Shaping a nanobody against L1c

The starting design was a 120-residue nanobody modelled against L1c from Saccharomycetales. It sat with CDR3 running along a target strand, while CDR1, CDR2 and part of the framework met the neighbouring loops. All structures and binding effects here were predicted by computer, and none was measured in a lab.

The target sequence: MAPNTSRKQKITKTFTVDVSSPVENGVFDPAAYAKYLIDHIKVEGAVGNLGNAVTVQENGSVVTVVSTTKFSGKYLKYLTKKYLKKNQLRDWIRFVSTKTNEYKLSFYQVTPEDEEEDEE

The starting nanobody: QVQLQESGGGLVQPGGSLRLSCAASGSSIRNNILGWYRQAPGKQREQVATILVNGIPNYADSVKGRFTISRDNAKNTVYLQMNSLKPEDTAVYYCNALSRIAPGRLRSSWGQGTQVTVSS

Folding the sequences together gives this model.
């Protein structure tokens, strides 16, 4: 006899956002970003309702979201873009997927000064 | 393209103050992210202070409470007020401007640097 205590198996997903590049350039605070995610992630339609369903941790320059509820990379991208816009960084920094559920914040392509000169 | 010229460095006793200036020419700094970085002999260059387009500053932990970055868009100049200086603040200080030059493309411009020496 096996006890069946669940009608639906919970799937735990882990998402990471590497924010090292904007941190090294002094334009980004990982703790403030993590707090923004904590404050704005909705669970069952409500903010401030994370409980055990969603955990947000900041460790150095990597912010990690662990979820057992409906939470997607698309939703993470949405919240992150809102955070960047609130902090006037959206025109400078892009949210890039490096592989499934792994992301980074990168500056848009930086042109070296020498490359801009045109001898033609 | 913006050209940057630092000034205000020099020799100062521990506990003293200096004000660094970075005069920009060639284009306006109004829409640039601006910063001060420093490099001590034998060390990697490190961010000291950064100021966003909207005036929000960010500081390295080692200088918080002692240094103040500011920008004066009308004078096309960024400043670093350095108070309570310590020998470990000895370095060449560089001004940096990050510009948007086209959609998805940035340019980073550097000044030549100004020496700050804190010694009795």

Residues are numbered sequentially along each chain, without an antibody numbering scheme. The binder's I33, L98, R100 and L106 gathered around the target's W92, and its Y37, Q47 and T50 met the target's N25 and G26. Every variant was built on the incumbent, the best design up to that point, and every mutation named is in the binder.

The first variant combined N58→L in CDR2 with P103→R and L106→Y in CDR3. N58 had touched the target's G26, P103 had no steady contact, and L106 lay against the target's W92, F107, Y108 and V110. The takeaway was that predicted binding improved, and this became the incumbent. In a shifted pose, L58 met the target's V27, R103 formed a salt bridge with its D91, and Y106 hydrogen-bonded to its N25 while keeping the aromatic neighbours. Any of the three could have contributed.

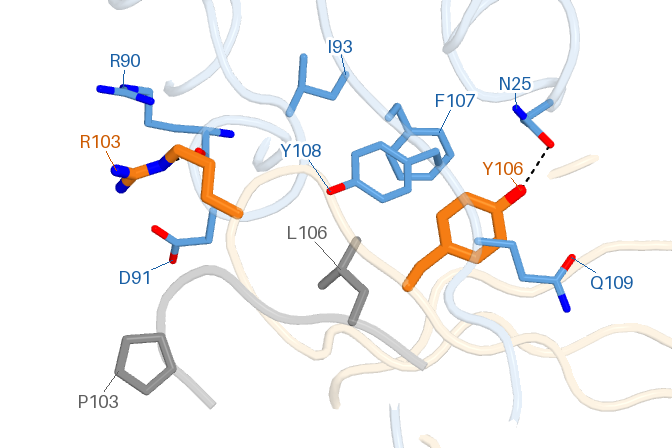
L106→Y and P103→R near the target's N25, D91 and F107, with old side chains in gray, new ones in orange and target residues in blue. These views use one predicted model apiece and draw its polar contacts as dashes; a bond that most other predictions lack is treated as absent in the text.

Next came L52→G, N54→V and Y106→F. L52 had rested on the target's L89, N54 on its Q88, and Y106 linked its N25 to its aromatic patch. When binding was computed, the trio hurt it badly, leaving no reliable pose. Glycine removed a hydrophobic side chain and phenylalanine removed a hydroxyl, but their effects could not be separated.

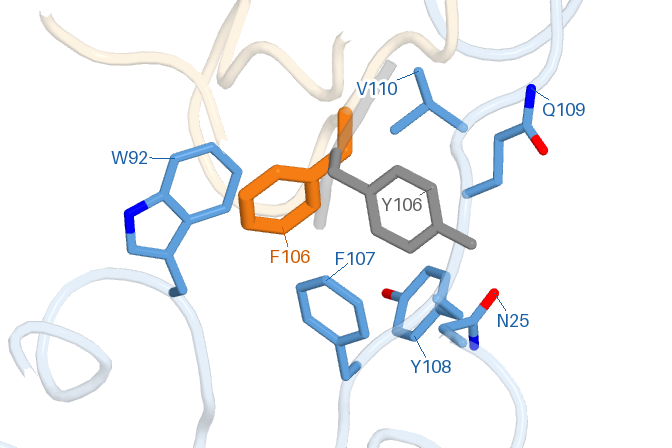
Y106→F overlaid on the earlier pose, near the target's N25, W92 and F107.

S108→R changed a CDR3 serine that touched the target's Q109. Next to the incumbent, this variant was predicted to bind worse. R108 reached the target's N25 with a hydrogen bond, but R103 lost its salt bridge to the target's D91. Accommodating the long side chain may have disturbed the rest of the loop.

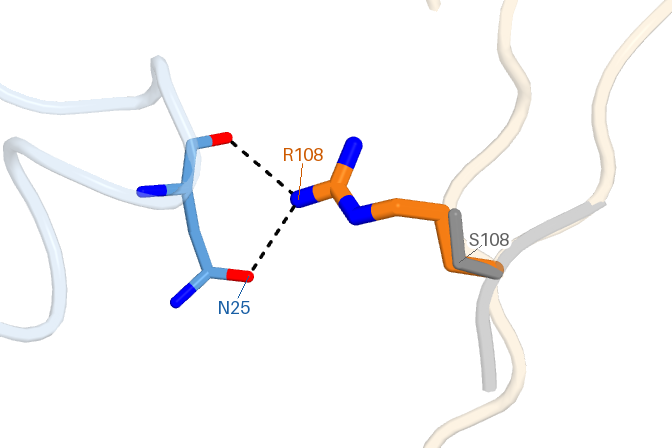
S108→R beside the target's N25, with the old binder overlaid on the new pose.

Y106→M replaced the ring that contacted the target's N25, W92 and F107 through Q109. Relative to the incumbent, it made the modelled interaction far weaker. Methionine still touched the aromatic patch, but the bond to N25 vanished and the pose shifted. Its backbone paired with the target's Q109 and T111, as in the starting design, instead of Y108 and V110. Tyrosine probably helped set how the two chains lined up.

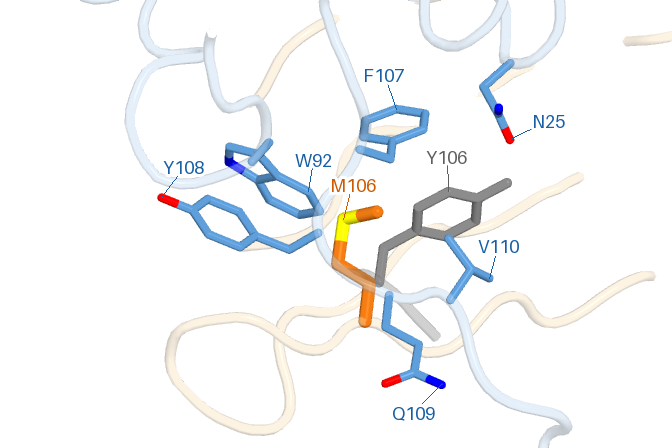
Y106→M among the target's N25, W92, F107 and Y108.

Another variant joined I33→V, T50→H and Y106→F. I33 in CDR1 had leaned on the target's V27 and W92, T50 in CDR2 had hydrogen-bonded to its G26 backbone, and Y106 to its N25. Here predicted binding deteriorated sharply, and no dependable pose emerged. With three separate contact points altered, the cause was ambiguous.

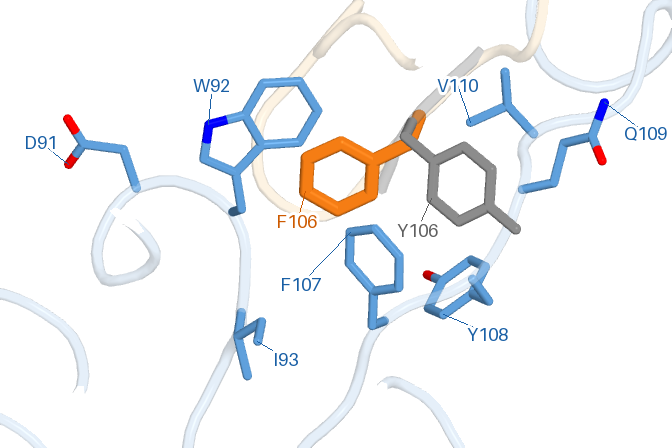
Y106→F overlaid on the earlier pose, near the target's W92, F107 and Y108.

I33→V was then tried alone, trimming one carbon from the side chain against the target's V27 and W92. Evaluated this way, it greatly hurt predicted binding, and the model could not place the binder with confidence. Isoleucine's extra reach probably filled the space between those two residues. This mutation alone could have accounted for the previous result.

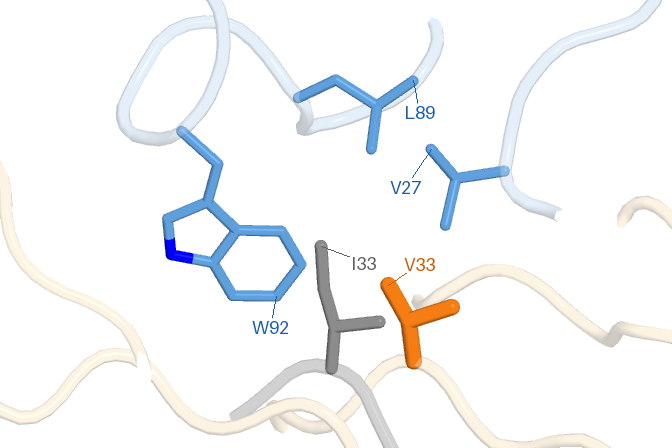
I33→V beside the target's V27, L89 and W92.

T50→V, R100→Y and A102→G came together. T50 had bonded to the target's G26, R100 lay across its D91 and W92, and A102 only grazed D91. The variant was predicted to bind far worse than the incumbent and had no convincing pose. Valine lacks threonine's hydroxyl, tyrosine adds a rigid ring and glycine loosens a loop, so each was a plausible cause.

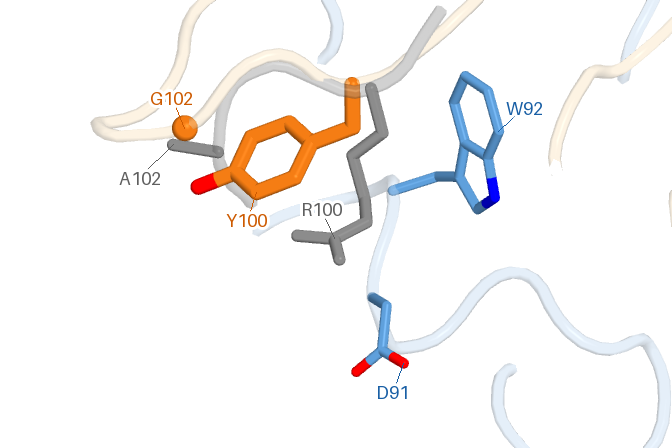
R100→Y and A102→G overlaid on the earlier pose, near the target's D91 and W92.

The next set was I33→F, N54→Y and Y106→Q, at positions touching the target's V27 and W92, its Q88, and its N25 and aromatic patch, respectively. Together they made the computed interaction much weaker. In a shifted pose, F33 additionally reached the target's L89 and Y54 stayed on its Q88, but Q106 kept only W92 and F107. Losing tyrosine's hydrogen bonds may have outweighed the added packing.

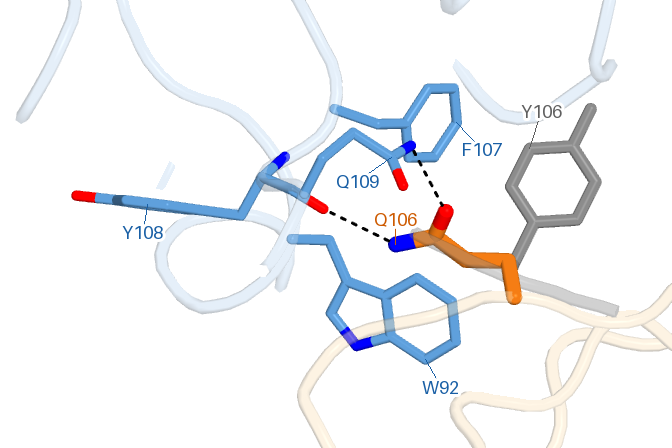
Y106→Q near the target's W92, F107 and Y108, with the old binder overlaid on the new pose.

R100→W put the largest aromatic side chain where arginine had lain against the target's D91 and W92. The upshot was a steep drop in predicted binding, with no trustworthy pose. A rigid double ring may not have fitted a space that a flexible chain could follow.

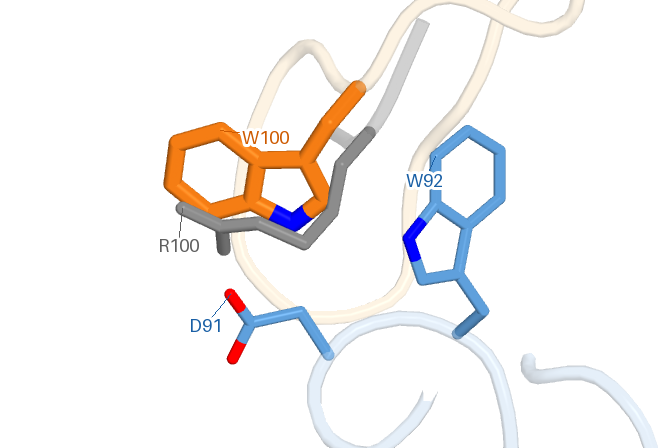
R100→W beside the target's D91 and W92.

R103→P and Y106→L restored two starting residues, alongside R105→K. R103 had paired with the target's D91, R105 had touched its V110, and Y106 had bonded to its N25. On evaluation, the combination severely hurt modelled binding. P103 made no lasting contact, K105 merely brushed the target's Y108 and Q109, and L106 returned to its original backbone pairing. This suggested that L58, still present, could not sustain the earlier gain by itself.

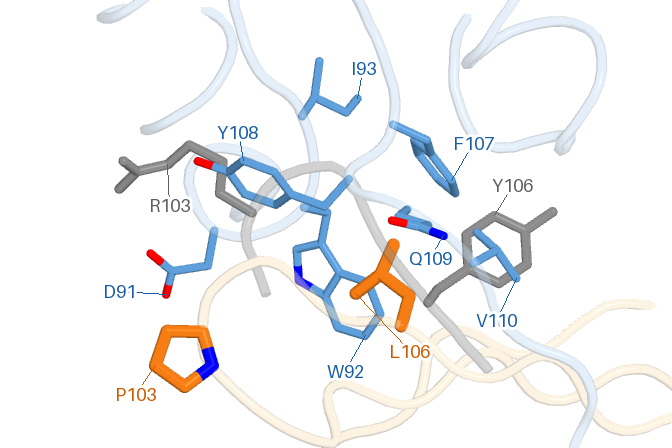
Y106→L and R103→P near the target's D91, W92 and F107.

I101→F enlarged a CDR3 residue resting on the target's V110. This variant was predicted to bind better than the incumbent and took its place. F101 kept V110 and also reached D118 in a target helix, although R103 lost some packing against the target's D91. The ring probably covered surface that isoleucine could not reach.

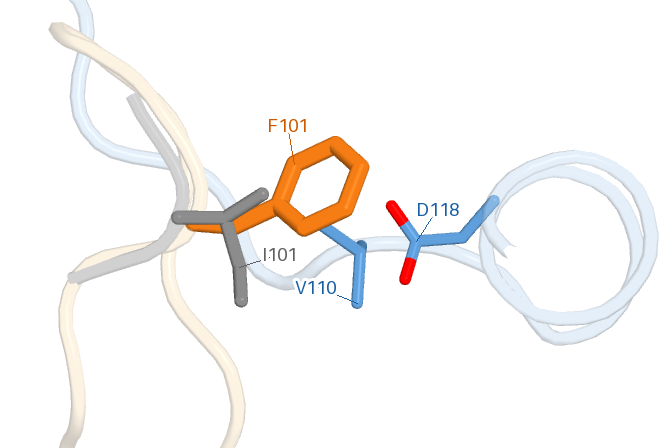
I101→F beside the target's V110 and D118.

L52→N, F101→D and Y106→K followed. L52 had contacted the target's V27 and L89, F101 its V110 and D118, and Y106 its N25 and aromatic patch. Relative to the incumbent, the predicted interaction was far weaker, without a credible pose. All three put polar or charged groups against hydrophobic surface, and D101 may also have been repelled by the target's D118.

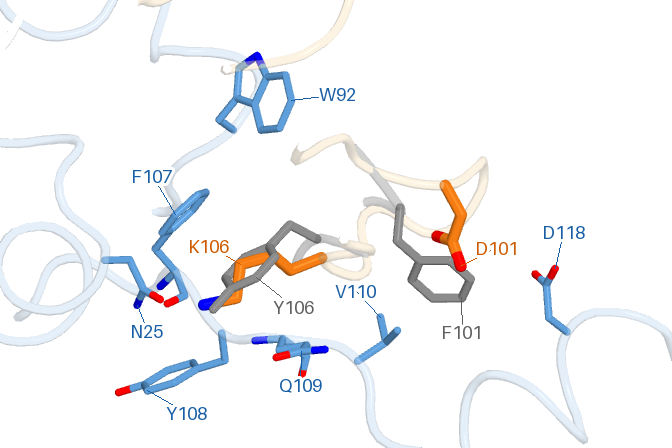
Y106→K and F101→D overlaid on the earlier pose, near the target's W92, F107, V110 and D118.

Another variant carried R100→S, F101→D and G104→D. R100 had touched the target's D91 and W92, F101 its V110 and D118, and G104 had made backbone hydrogen bonds with its W92 and Y108. In the model, binding deteriorated heavily and no firm pose remained. Removing two large side chains while adding two negative charges near an acidic surface was a likely, though unseparated, cause.

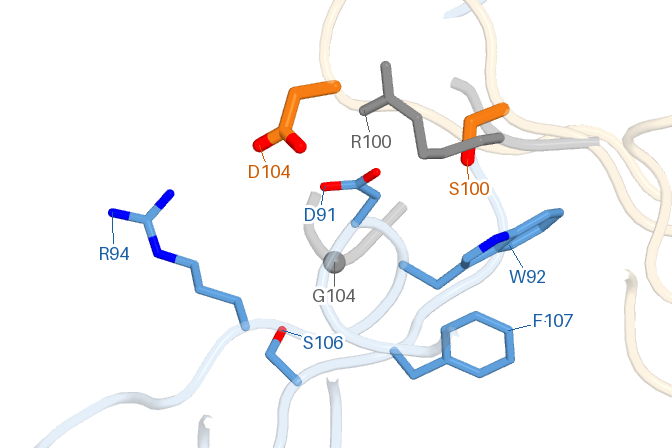
G104→D and R100→S overlaid on the earlier pose, near the target's D91, W92 and R94.

N32→D, R100→L and G104→Y were tried as a group. N32 in CDR1 had no regular contact, R100 lay on the target's D91 and W92, and G104 bonded through its backbone to the target's W92 and Y108. The group helped predicted binding and became the incumbent. L100 kept both neighbours, while Y104 bonded to the target's D91 backbone and covered its I93 and R94. Elsewhere R107 gained a salt bridge to the target's E115, and F101 left its D118. The new packing may have helped, but no mutation was isolated, and D32 still had no steady contact.

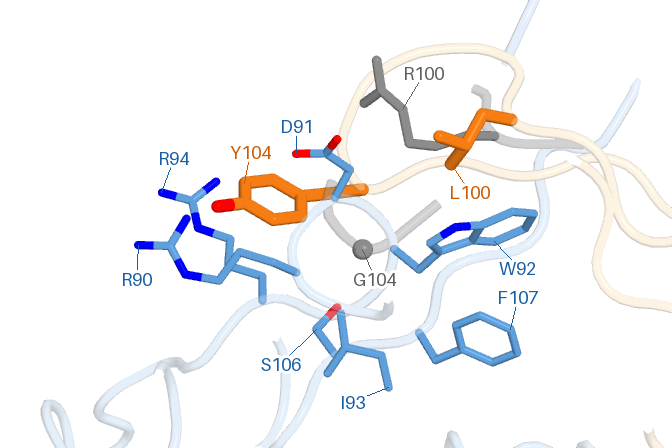
G104→Y and R100→L near the target's D91, W92, I93 and R94.

Y104→D swapped the ring lying on the target's D91, I93 and R94 for a small acid. Compared with the incumbent, it was expected to bind worse. D104 gained a salt bridge to the target's R94 and a hydrogen bond to its S106, but R103 lost its salt bridge to D91. The new polar contacts apparently did not repay the loss of that pairing and the ring.

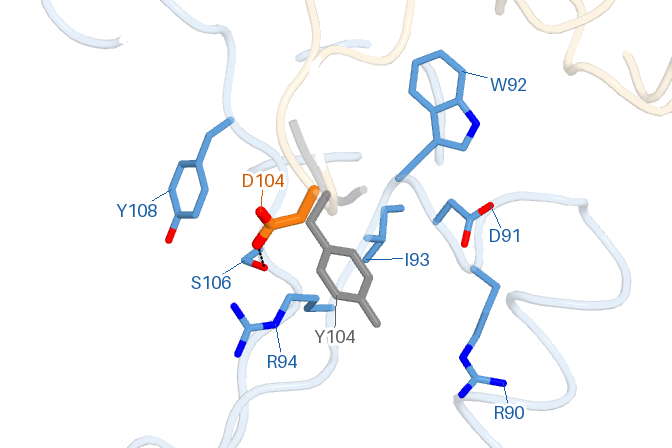
Y104→D among the target's D91, I93, R94 and S106.

Y106→L, now on its own, replaced the tyrosine that bonded to the target's N25 and to its Y108 and V110 backbone. It made the predicted interaction far weaker. Leucine still touched the target's W92, F107 and V110, but those hydrogen bonds disappeared, as did the salt bridge from R103. As with methionine, hydrophobic contact alone seemed insufficient.

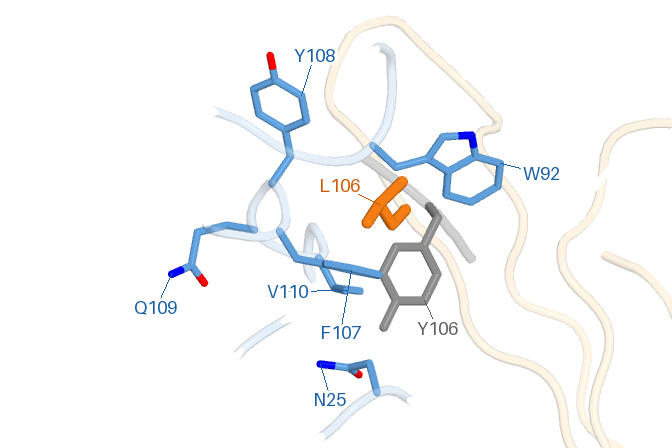
Y106→L among the target's N25, W92, F107 and V110.

I33→L, L52→T and R103→W changed the two residues sharing the target's V27, along with the arginine paired to its D91. The result was a large fall in computed binding and no well-defined pose. Reshaping the hydrophobic contacts or removing the charge could each have been responsible.

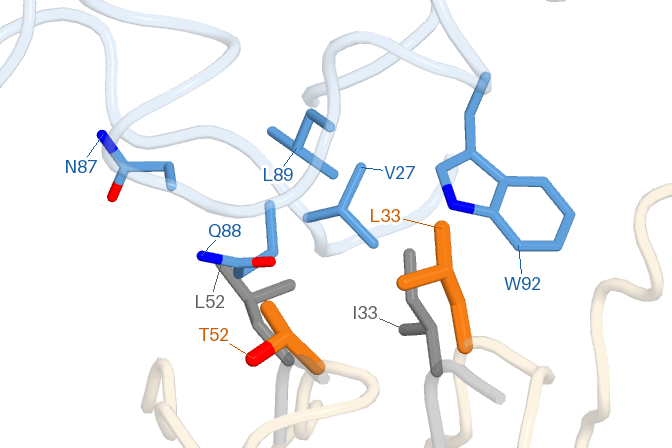
I33→L and L52→T near the target's V27, L89 and W92.

V53→R, Y104→R and Y106→S altered residues touching the target's Q88, its D91, I93 and R94, and its N25 and aromatic patch, respectively. When modelled, they hurt binding greatly. R53 stayed on Q88, R104 sat near the like-charged R94, and S106 on the binder kept only W92 and a backbone bond to the target's T111. Charge repulsion and the loss of two rings probably both contributed.

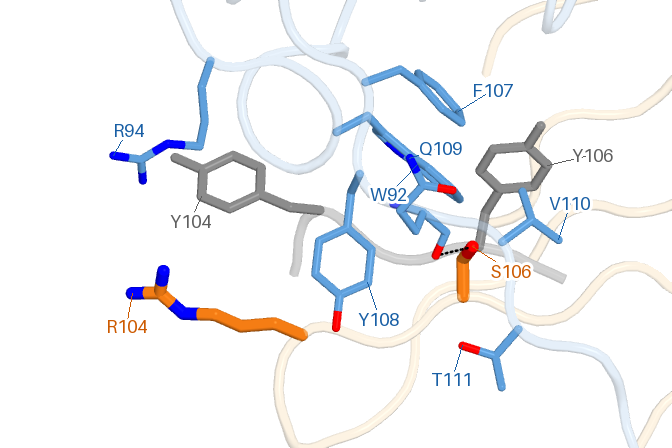
Y106→S and Y104→R near the target's W92, R94, F107 and T111.

The best design overall therefore carried N32→D, N58→L, R100→L, I101→F, P103→R, G104→Y and L106→Y. It was predicted to bind far better than the start, with a confidently modelled interface.

Its sequence: QVQLQESGGGLVQPGGSLRLSCAASGSSIRNDILGWYRQAPGKQREQVATILVNGIPLYADSVKGRFTISRDNAKNTVYLQMNSLKPEDTAVYYCNALSLFARYRYRSSWGQGTQVTVSS

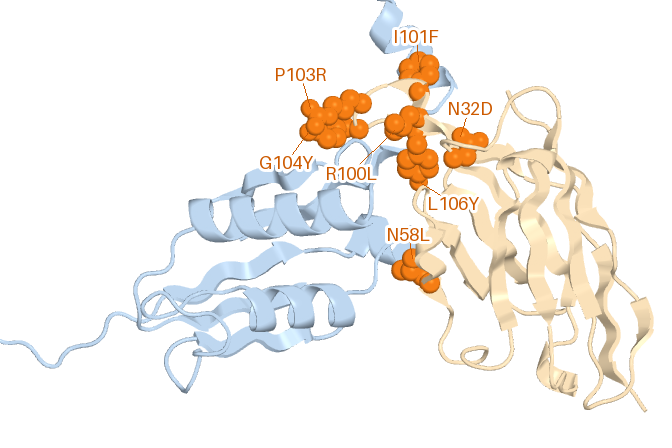
The final complex, with the target in pale blue, the binder in pale orange and side chains that differ from the start as orange spheres.

The predictions favored a binder that surrounded the target's W92 and F107 and paired its CDR3 backbone with the target's Y108 and V110. The clearest preference was tyrosine at binder position 106, which supplied both a ring and a hydrogen bond to the target's N25. Single mutations also supported isoleucine over valine at 33, against the target's V27 and W92; phenylalanine over isoleucine at 101, on its V110; and tyrosine over aspartate at 104, across its I93 and R94.

With less direct evidence, the predictions favored leucines at binder positions 52, 58 and 100, a threonine at 50 to bond with the target's G26 backbone, and arginines at 103, 105 and 107 to meet its D91, D118 and E115. They argued against shortening the binder's I33, giving up Y106, or placing tryptophan at 100 or arginine at 108. A new hydrogen bond or salt bridge did not guarantee stronger predicted binding when existing contacts were lost along the way.